# Side-chain swaps in a minibinder against an MmcB family protein

The surface covered by the binder lay on an MmcB family DNA repair protein from Rhodobacterales. It centred on strands bearing leucine and isoleucine side chains, bordered by loops and helices with aromatic and charged residues. The starting design, a helical minibinder of 76 residues, laid its first two helices across it.

Target sequence: MNNLSLKLQAGQLLARGVCRHLLTHNFTSLEEFTPERGKRVDVMAIGPKGEIWVIECKSGREDFRSDHKWRGYLEWCNRFFWAVDDMFPLELLPEDTGLIIADSYGAEVV

Starting binder sequence: EDQIDLLLDSFKDNGPAILEFAKEYSPKQLKFLISFLEELLEEIEDEEDDDEDWTKDKRKVIESLEDLIEELKKMK

Computed backbone of the complex, before any changes:
Amino acid sequence: MNNLSLKLQAGQLLARGVCRHLLTHNFTSLEEFTPERGKRVDVMAIGPKGEIWVIECKSGREDFRSDHKWRGYLEWCNRFFWAVDDMFPLELLPEDTGLIIADSYGAEVV
Amino acid sequence: EDQIDLLLDSFKDNGPAILEFAKEYSPKQLKFLISFLEELLEEIEDEEDDDEDWTKDKRKVIESLEDLIEELKKMK
């Protein structure tokens, strides 16, 4: 029961924490936003100065490896971040992208 | 909820800044911003809310979003 929800909800819980954190910093965000057909981002947020942030939430090694579409988002946003929990193998992440450590209650931009 | 309160404050203080910043967007970024705001508007309109305070603030946010979207579309 709880284990089934854990795997299916991991990315959604990360997105929730990111959105809660961004709200306290005057960002307006949407989860699972689809700007074009076939292009869905986990979180898109607009900052108080109009800055566009795209955040992709990854729950584990396999989730990250299967995502080959994220570079296409770079032309649409001002900042791109990975949102992961504190157990995620950070060495998998590209060096030139932002990083957010999150749980279901909040987040920290690194 | 808390997001609607944030939007009221943001558009009151940041609406003009968003329009100014958007002048430097590429056509694709501008399309993205418009799509984002239209989906946000749709989610606010679809949110079922029986609180009288939320209904009043919700109308203000909707009107502000519609105005902002209209101005952004003129930039195309």

Every structure and binding effect described here was predicted by computation, not measured. A script chose the swaps, and each candidate was compared with the best design at that point, called the parent sequence.

## 1. L6Y/L40F

Binder L6, in helix 1, rested on target L23, and binder L40, in helix 2, on target L30. For L6Y/L40F, the predicted affinity held about steady, and the parent sequence was retained. Both rings kept the leucines' partners without finding others, so the added bulk apparently bought little.

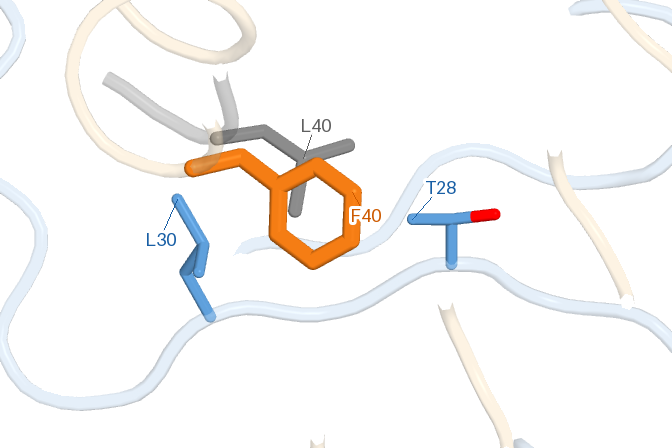
L40F near target T28 and L30, with the old side chain gray, the new one orange and target residues blue. These views use one predicted model apiece and draw its polar contacts as dashes; only those that persist from model to model count as bonds in the text.

## 2. S35Y

Binder S35, in helix 2, only grazed target F33 and P35. Compared with the parent sequence, S35Y produced roughly equivalent modelled binding and was not kept. The tyrosine settled against both residues, but small losses elsewhere may have offset this.

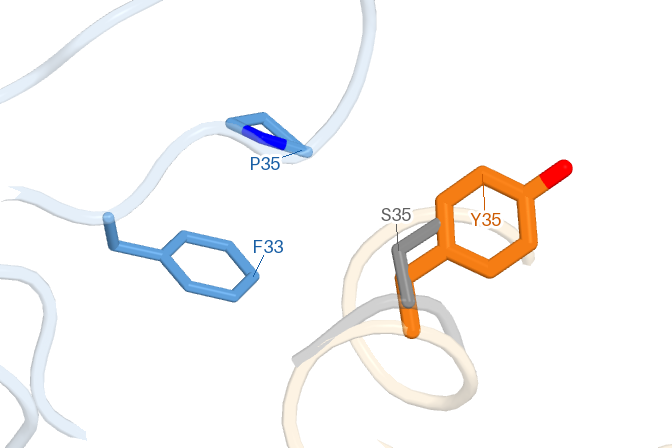
S35Y beside target F33 and P35.

## 3. F36W

Binder F36, in helix 2, sat among target T28, S29, L30, F33, M44 and I46. F36W was predicted to be detrimental to binding and was discarded. The complex could not be modelled reliably; the larger indole may have overfilled a site that suited a phenyl ring.

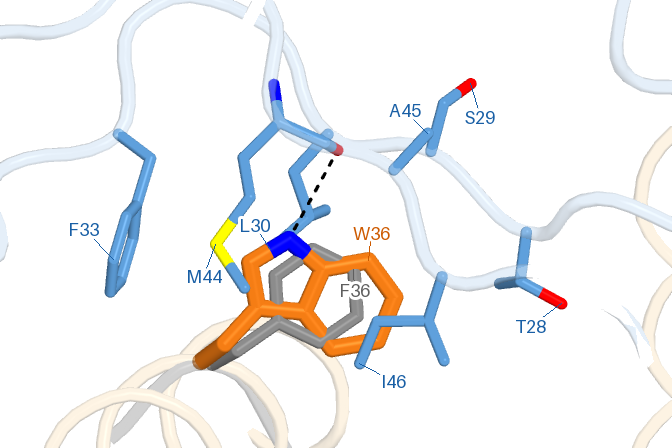
F36W among target T28, L30, F33, M44 and I46.

## 4. L6M/Y25L

Binder L6 touched target L23, while the binder's loop residue Y25 lay on target I52 and hydrogen-bonded to the G50 backbone. With L6M/Y25L, the binder was expected to bind about as tightly, so neither swap was adopted. Both nonpolar contacts survived, and the lost hydrogen bond was either minor or compensated.

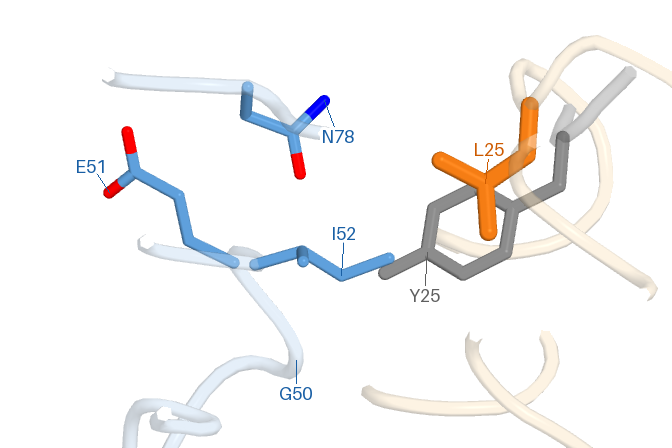
Y25L near target G50 and I52.

## 5. K31R/L33N/L40Y

Along binder helix 2, K31 brushed target E36, L33 met target I46, and L40 met target L30. For K31R/L33N/L40Y, the computed affinity declined, and the parent sequence stood. No dependable binding arrangement emerged. Placing a polar asparagine against isoleucine was a plausible cost, although no swap was isolated.

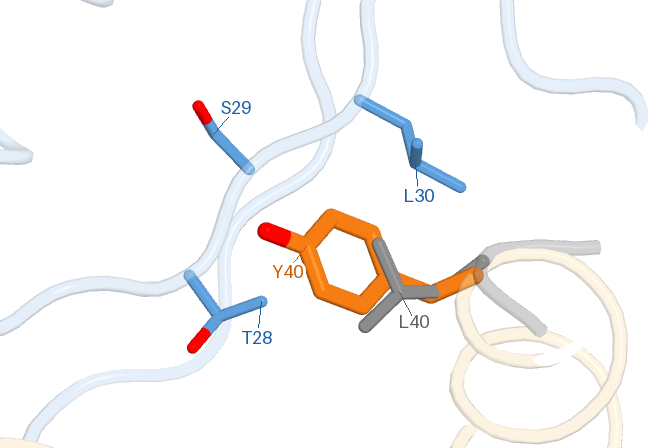
L40Y near target T28, S29 and L30.

## 6. F21Y/E39R

Binder F21, in helix 1, lay against target K49 and G50, and binder E39, in helix 2, against target L30 and F33. F21Y/E39R produced much the same predicted binding and was set aside. Both positions kept their partners, and the arginine added hydrogen bonds to the target backbone at E31 and E32. These perhaps only repaid the cost of displacing water.

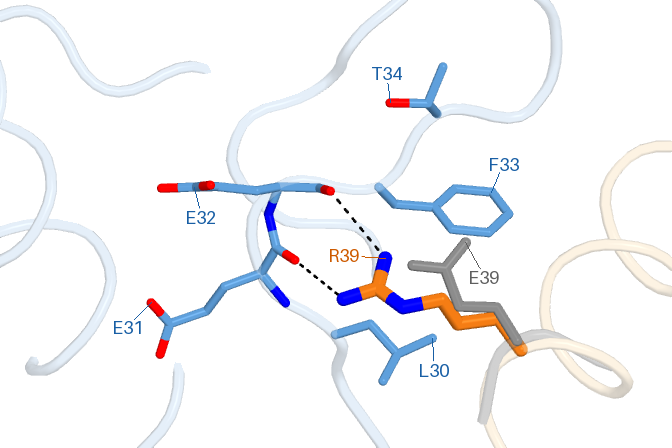
E39R beside target L30, E31, E32 and F33.

## 7. S10F/Y25H

Binder S10, in helix 1, scarcely reached target N26 and T28; binder Y25 engaged target G50 and I52. S10F/Y25H was computed to benefit binding and became the parent sequence. The phenylalanine spread over target N26, F27, T28, I46 and G47, while the histidine kept I52 but lacked the G50 hydrogen bond. Covering previously unused surface was the likelier explanation, though the swaps were not separated.

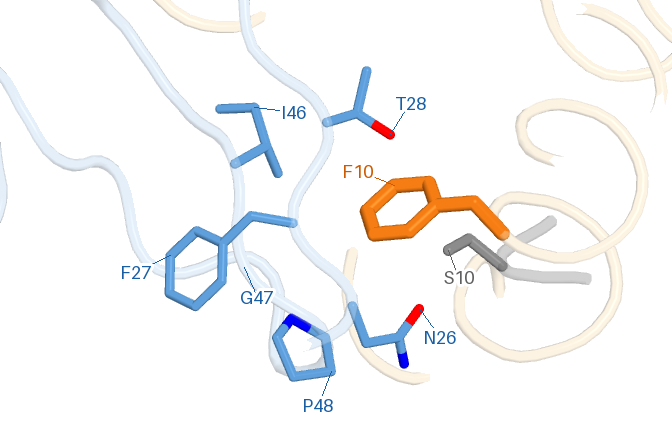
S10F against target N26, F27, T28, I46 and G47.

## 8. L6Y

Binder L6 still leaned on target L23. With L6Y, the binder was expected to bind more tightly, and the swap was carried forward. The tyrosine retained L23, contacted target F27 and hydrogen-bonded to its backbone. These additions were absent in candidate 1, suggesting that the benefit depended on context, perhaps on binder F10 one turn away.

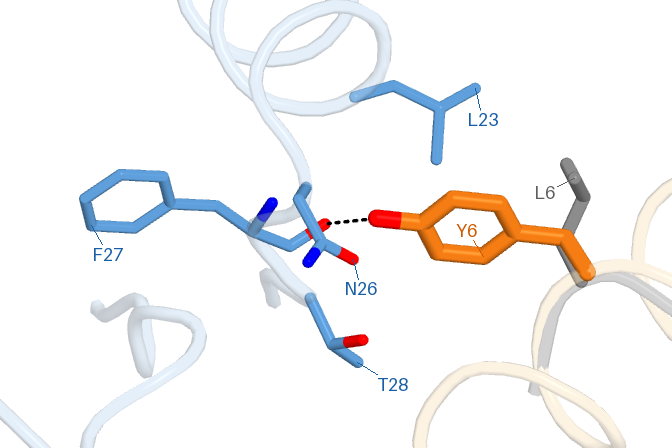
L6Y beside target L23 and F27.

## 9. K28L/L33F/E43Y

In binder helix 2, K28 formed a salt bridge with target E75, L33 touched target I46, and E43 skimmed target L30. For K28L/L33F/E43Y, the predicted affinity fell, and the candidate was dropped. The leucine lay on target E75 and W76, the phenylalanine reached I46 and I52, and the tyrosine found no stable partner. Binder I18 lost target I46, possibly through crowding, but the contacts did not settle the cause.

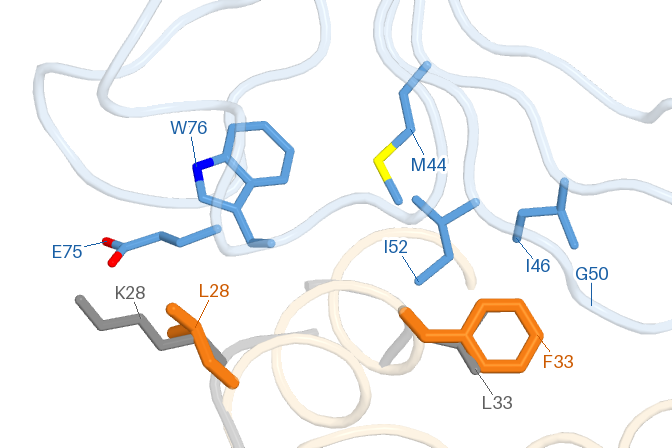
L33F and K28L near target I46, I52, E75 and W76.

## 10. F10L/N14S/E39H

Binder F10 covered the patch around target F27, binder N14 in helix 1 touched target P48, and binder E39 met target L30 and F33. Against the parent sequence, F10L/N14S/E39H produced far looser modelled binding and was rejected. The serine and histidine kept the old partners, but the leucine reached only P48. Loss of the ring's broad coverage was the most probable cause.

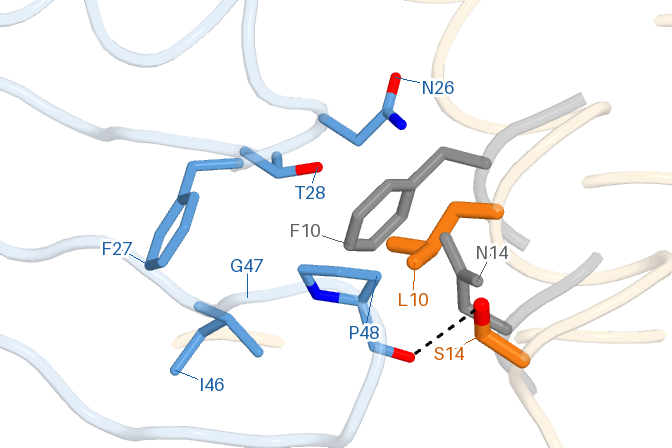
F10L and N14S near target N26, F27, T28 and P48.

## 11. N14Y/E39T

Binder N14 rested on target P48, and binder E39 on target L30 and F33. N14Y/E39T was predicted to be beneficial and gave the next parent sequence. The threonine preserved both contacts, while the tyrosine lay between target P48 and N26, hydrogen-bonding to the latter. A ring with a polar tip plausibly suited this proline and asparagine pair, although the threonine may also have contributed.

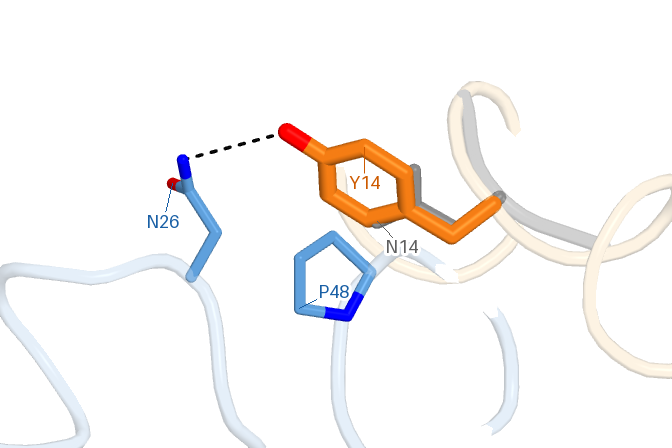
N14Y with target N26 and P48.

## 12. Y6E/F21L

Binder Y6 contacted target L23 and the F27 backbone, and binder F21 now touched target G50, E51 and N78. With Y6E/F21L, the binder was expected to bind much less tightly, leaving the parent sequence unchanged. The glutamate stayed against L23 without the hydrogen bond, and the leucine lost N78. Replacing a useful ring with a charge beside a nonpolar residue probably mattered most.

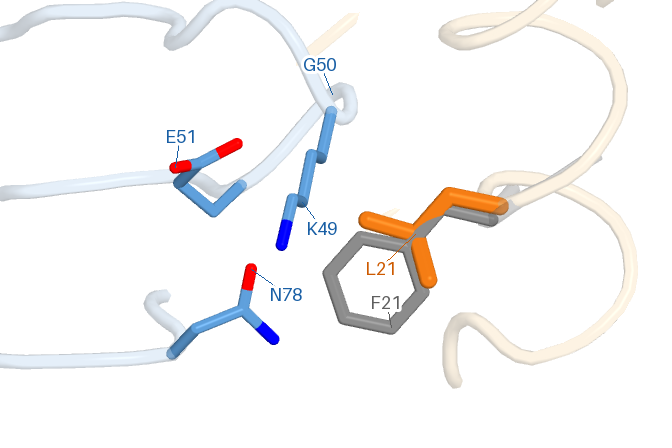
F21L near target G50, E51 and N78.

## 13. Q3R/F21E/F32M

Binder Q3, in helix 1, had by then no lasting target contact, and binder F21 met target G50, E51 and N78. Binder F32, in helix 2, touched target P35, K39, M44 and W76. For Q3R/F21E/F32M, the computed affinity improved, and all three swaps were kept. The arginine grazed target S29 and L30, the glutamate retained only G50, and the methionine lay against F33, P35 and W76. A flexible methionine may have fitted better, but the contacts gave no clear explanation.

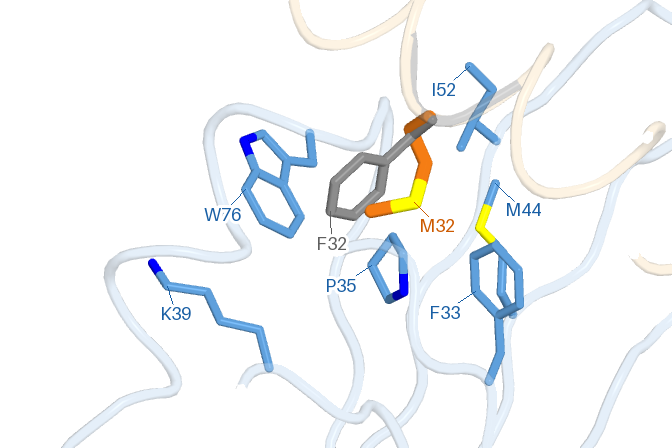
F32M among target F33, P35, M44 and W76.

## 14. E21N/Q29D

Binder E21 touched target G50. Binder Q29, in helix 2, lay on target W76 and C77 and hydrogen-bonded to the C77 backbone. E21N/Q29D produced far weaker predicted binding and was not retained. The asparagine hydrogen-bonded to the target backbone at K49 and G50, and the aspartate kept the C77 bond, but both lost their packing. Polar bonds seemingly could not replace close surface contact.

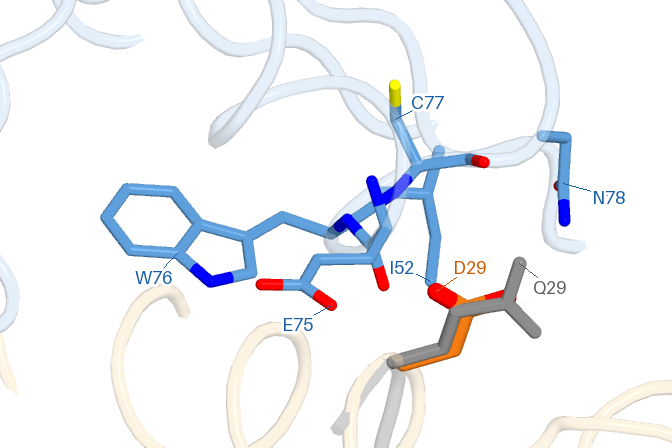
Q29D near target W76 and C77.

## 15. I18H/F36T

Binder I18, in helix 1, touched target I46, and binder F36 occupied its site between target L30, F33, M44 and I46. In the model, I18H/F36T was detrimental, so the parent sequence remained. The histidine kept I46 and added target G50 and a hydrogen bond to the G47 backbone, but the threonine reached only M44. Leaving this nonpolar site underfilled probably outweighed those gains.

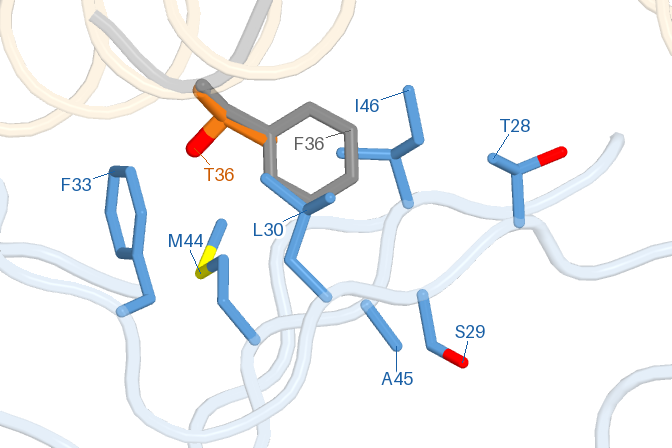
F36T among target L30, F33, M44 and I46.

## 16. K28L/T55K

Binder K28 lay on target E75 and W76, forming a salt bridge with E75; binder T55, in helix 3, had no regular target contact. With K28L/T55K, the binder was expected to bind more tightly, and both swaps were adopted. The leucine kept both partners without the salt bridge, while the new lysine stayed off the interface. Nonpolar contact with tryptophan may have helped, though an indirect effect of T55K remained possible. The decline in candidate 9 thus perhaps arose from its other swaps.

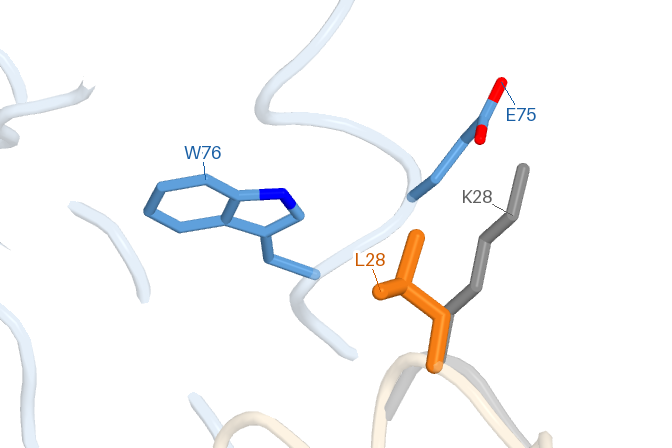
K28L against target E75 and W76.

## The resulting binder and the target's preferences

Candidate 16 was the best overall, with a confidently modelled interface and far better predicted binding than the starting design. It carried Q3R/L6Y/S10F/N14Y/F21E/Y25H/K28L/F32M/E39T/T55K.

Final binder sequence: EDRIDYLLDFFKDYGPAILEEAKEHSPLQLKMLISFLETLLEEIEDEEDDDEDWKKDKRKVIESLEDLIEELKKMK

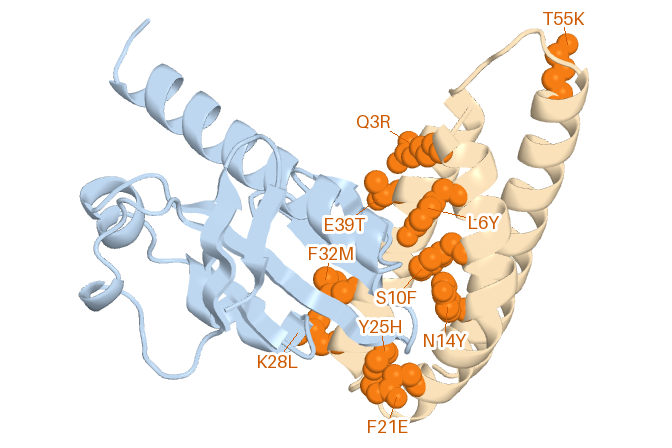
The final complex, with the target pale blue, the binder pale orange and side chains that differ from the start as orange spheres.

The predictions favored an aromatic face on binder helix 1: Y6 against target L23 and F27, F10 over target N26, F27 and T28, and Y14 between target N26 and P48. Both tyrosines supplied hydrogen bonds as well as packing. On helix 2, they favored phenylalanine at position 36, in the site lined by target L30, F33, M44 and I46, with binder I18 and L33 also covering I46. Around target W76 and C77, the preferred design presented L28 and M32, alongside a glutamine at 29 long enough both to pack and to hydrogen-bond. Binder positions 25 and 39 accepted varied side chains.

The predictions disfavored tryptophan at binder position 36. With less certainty, because these swaps came in groups, they also disfavored threonine there, a charge at 6, a smaller side chain at 10, asparagine or phenylalanine at 33, and shortened polar residues at 21 and 29. Extra hydrogen bonds did not appear to make up for lost packing.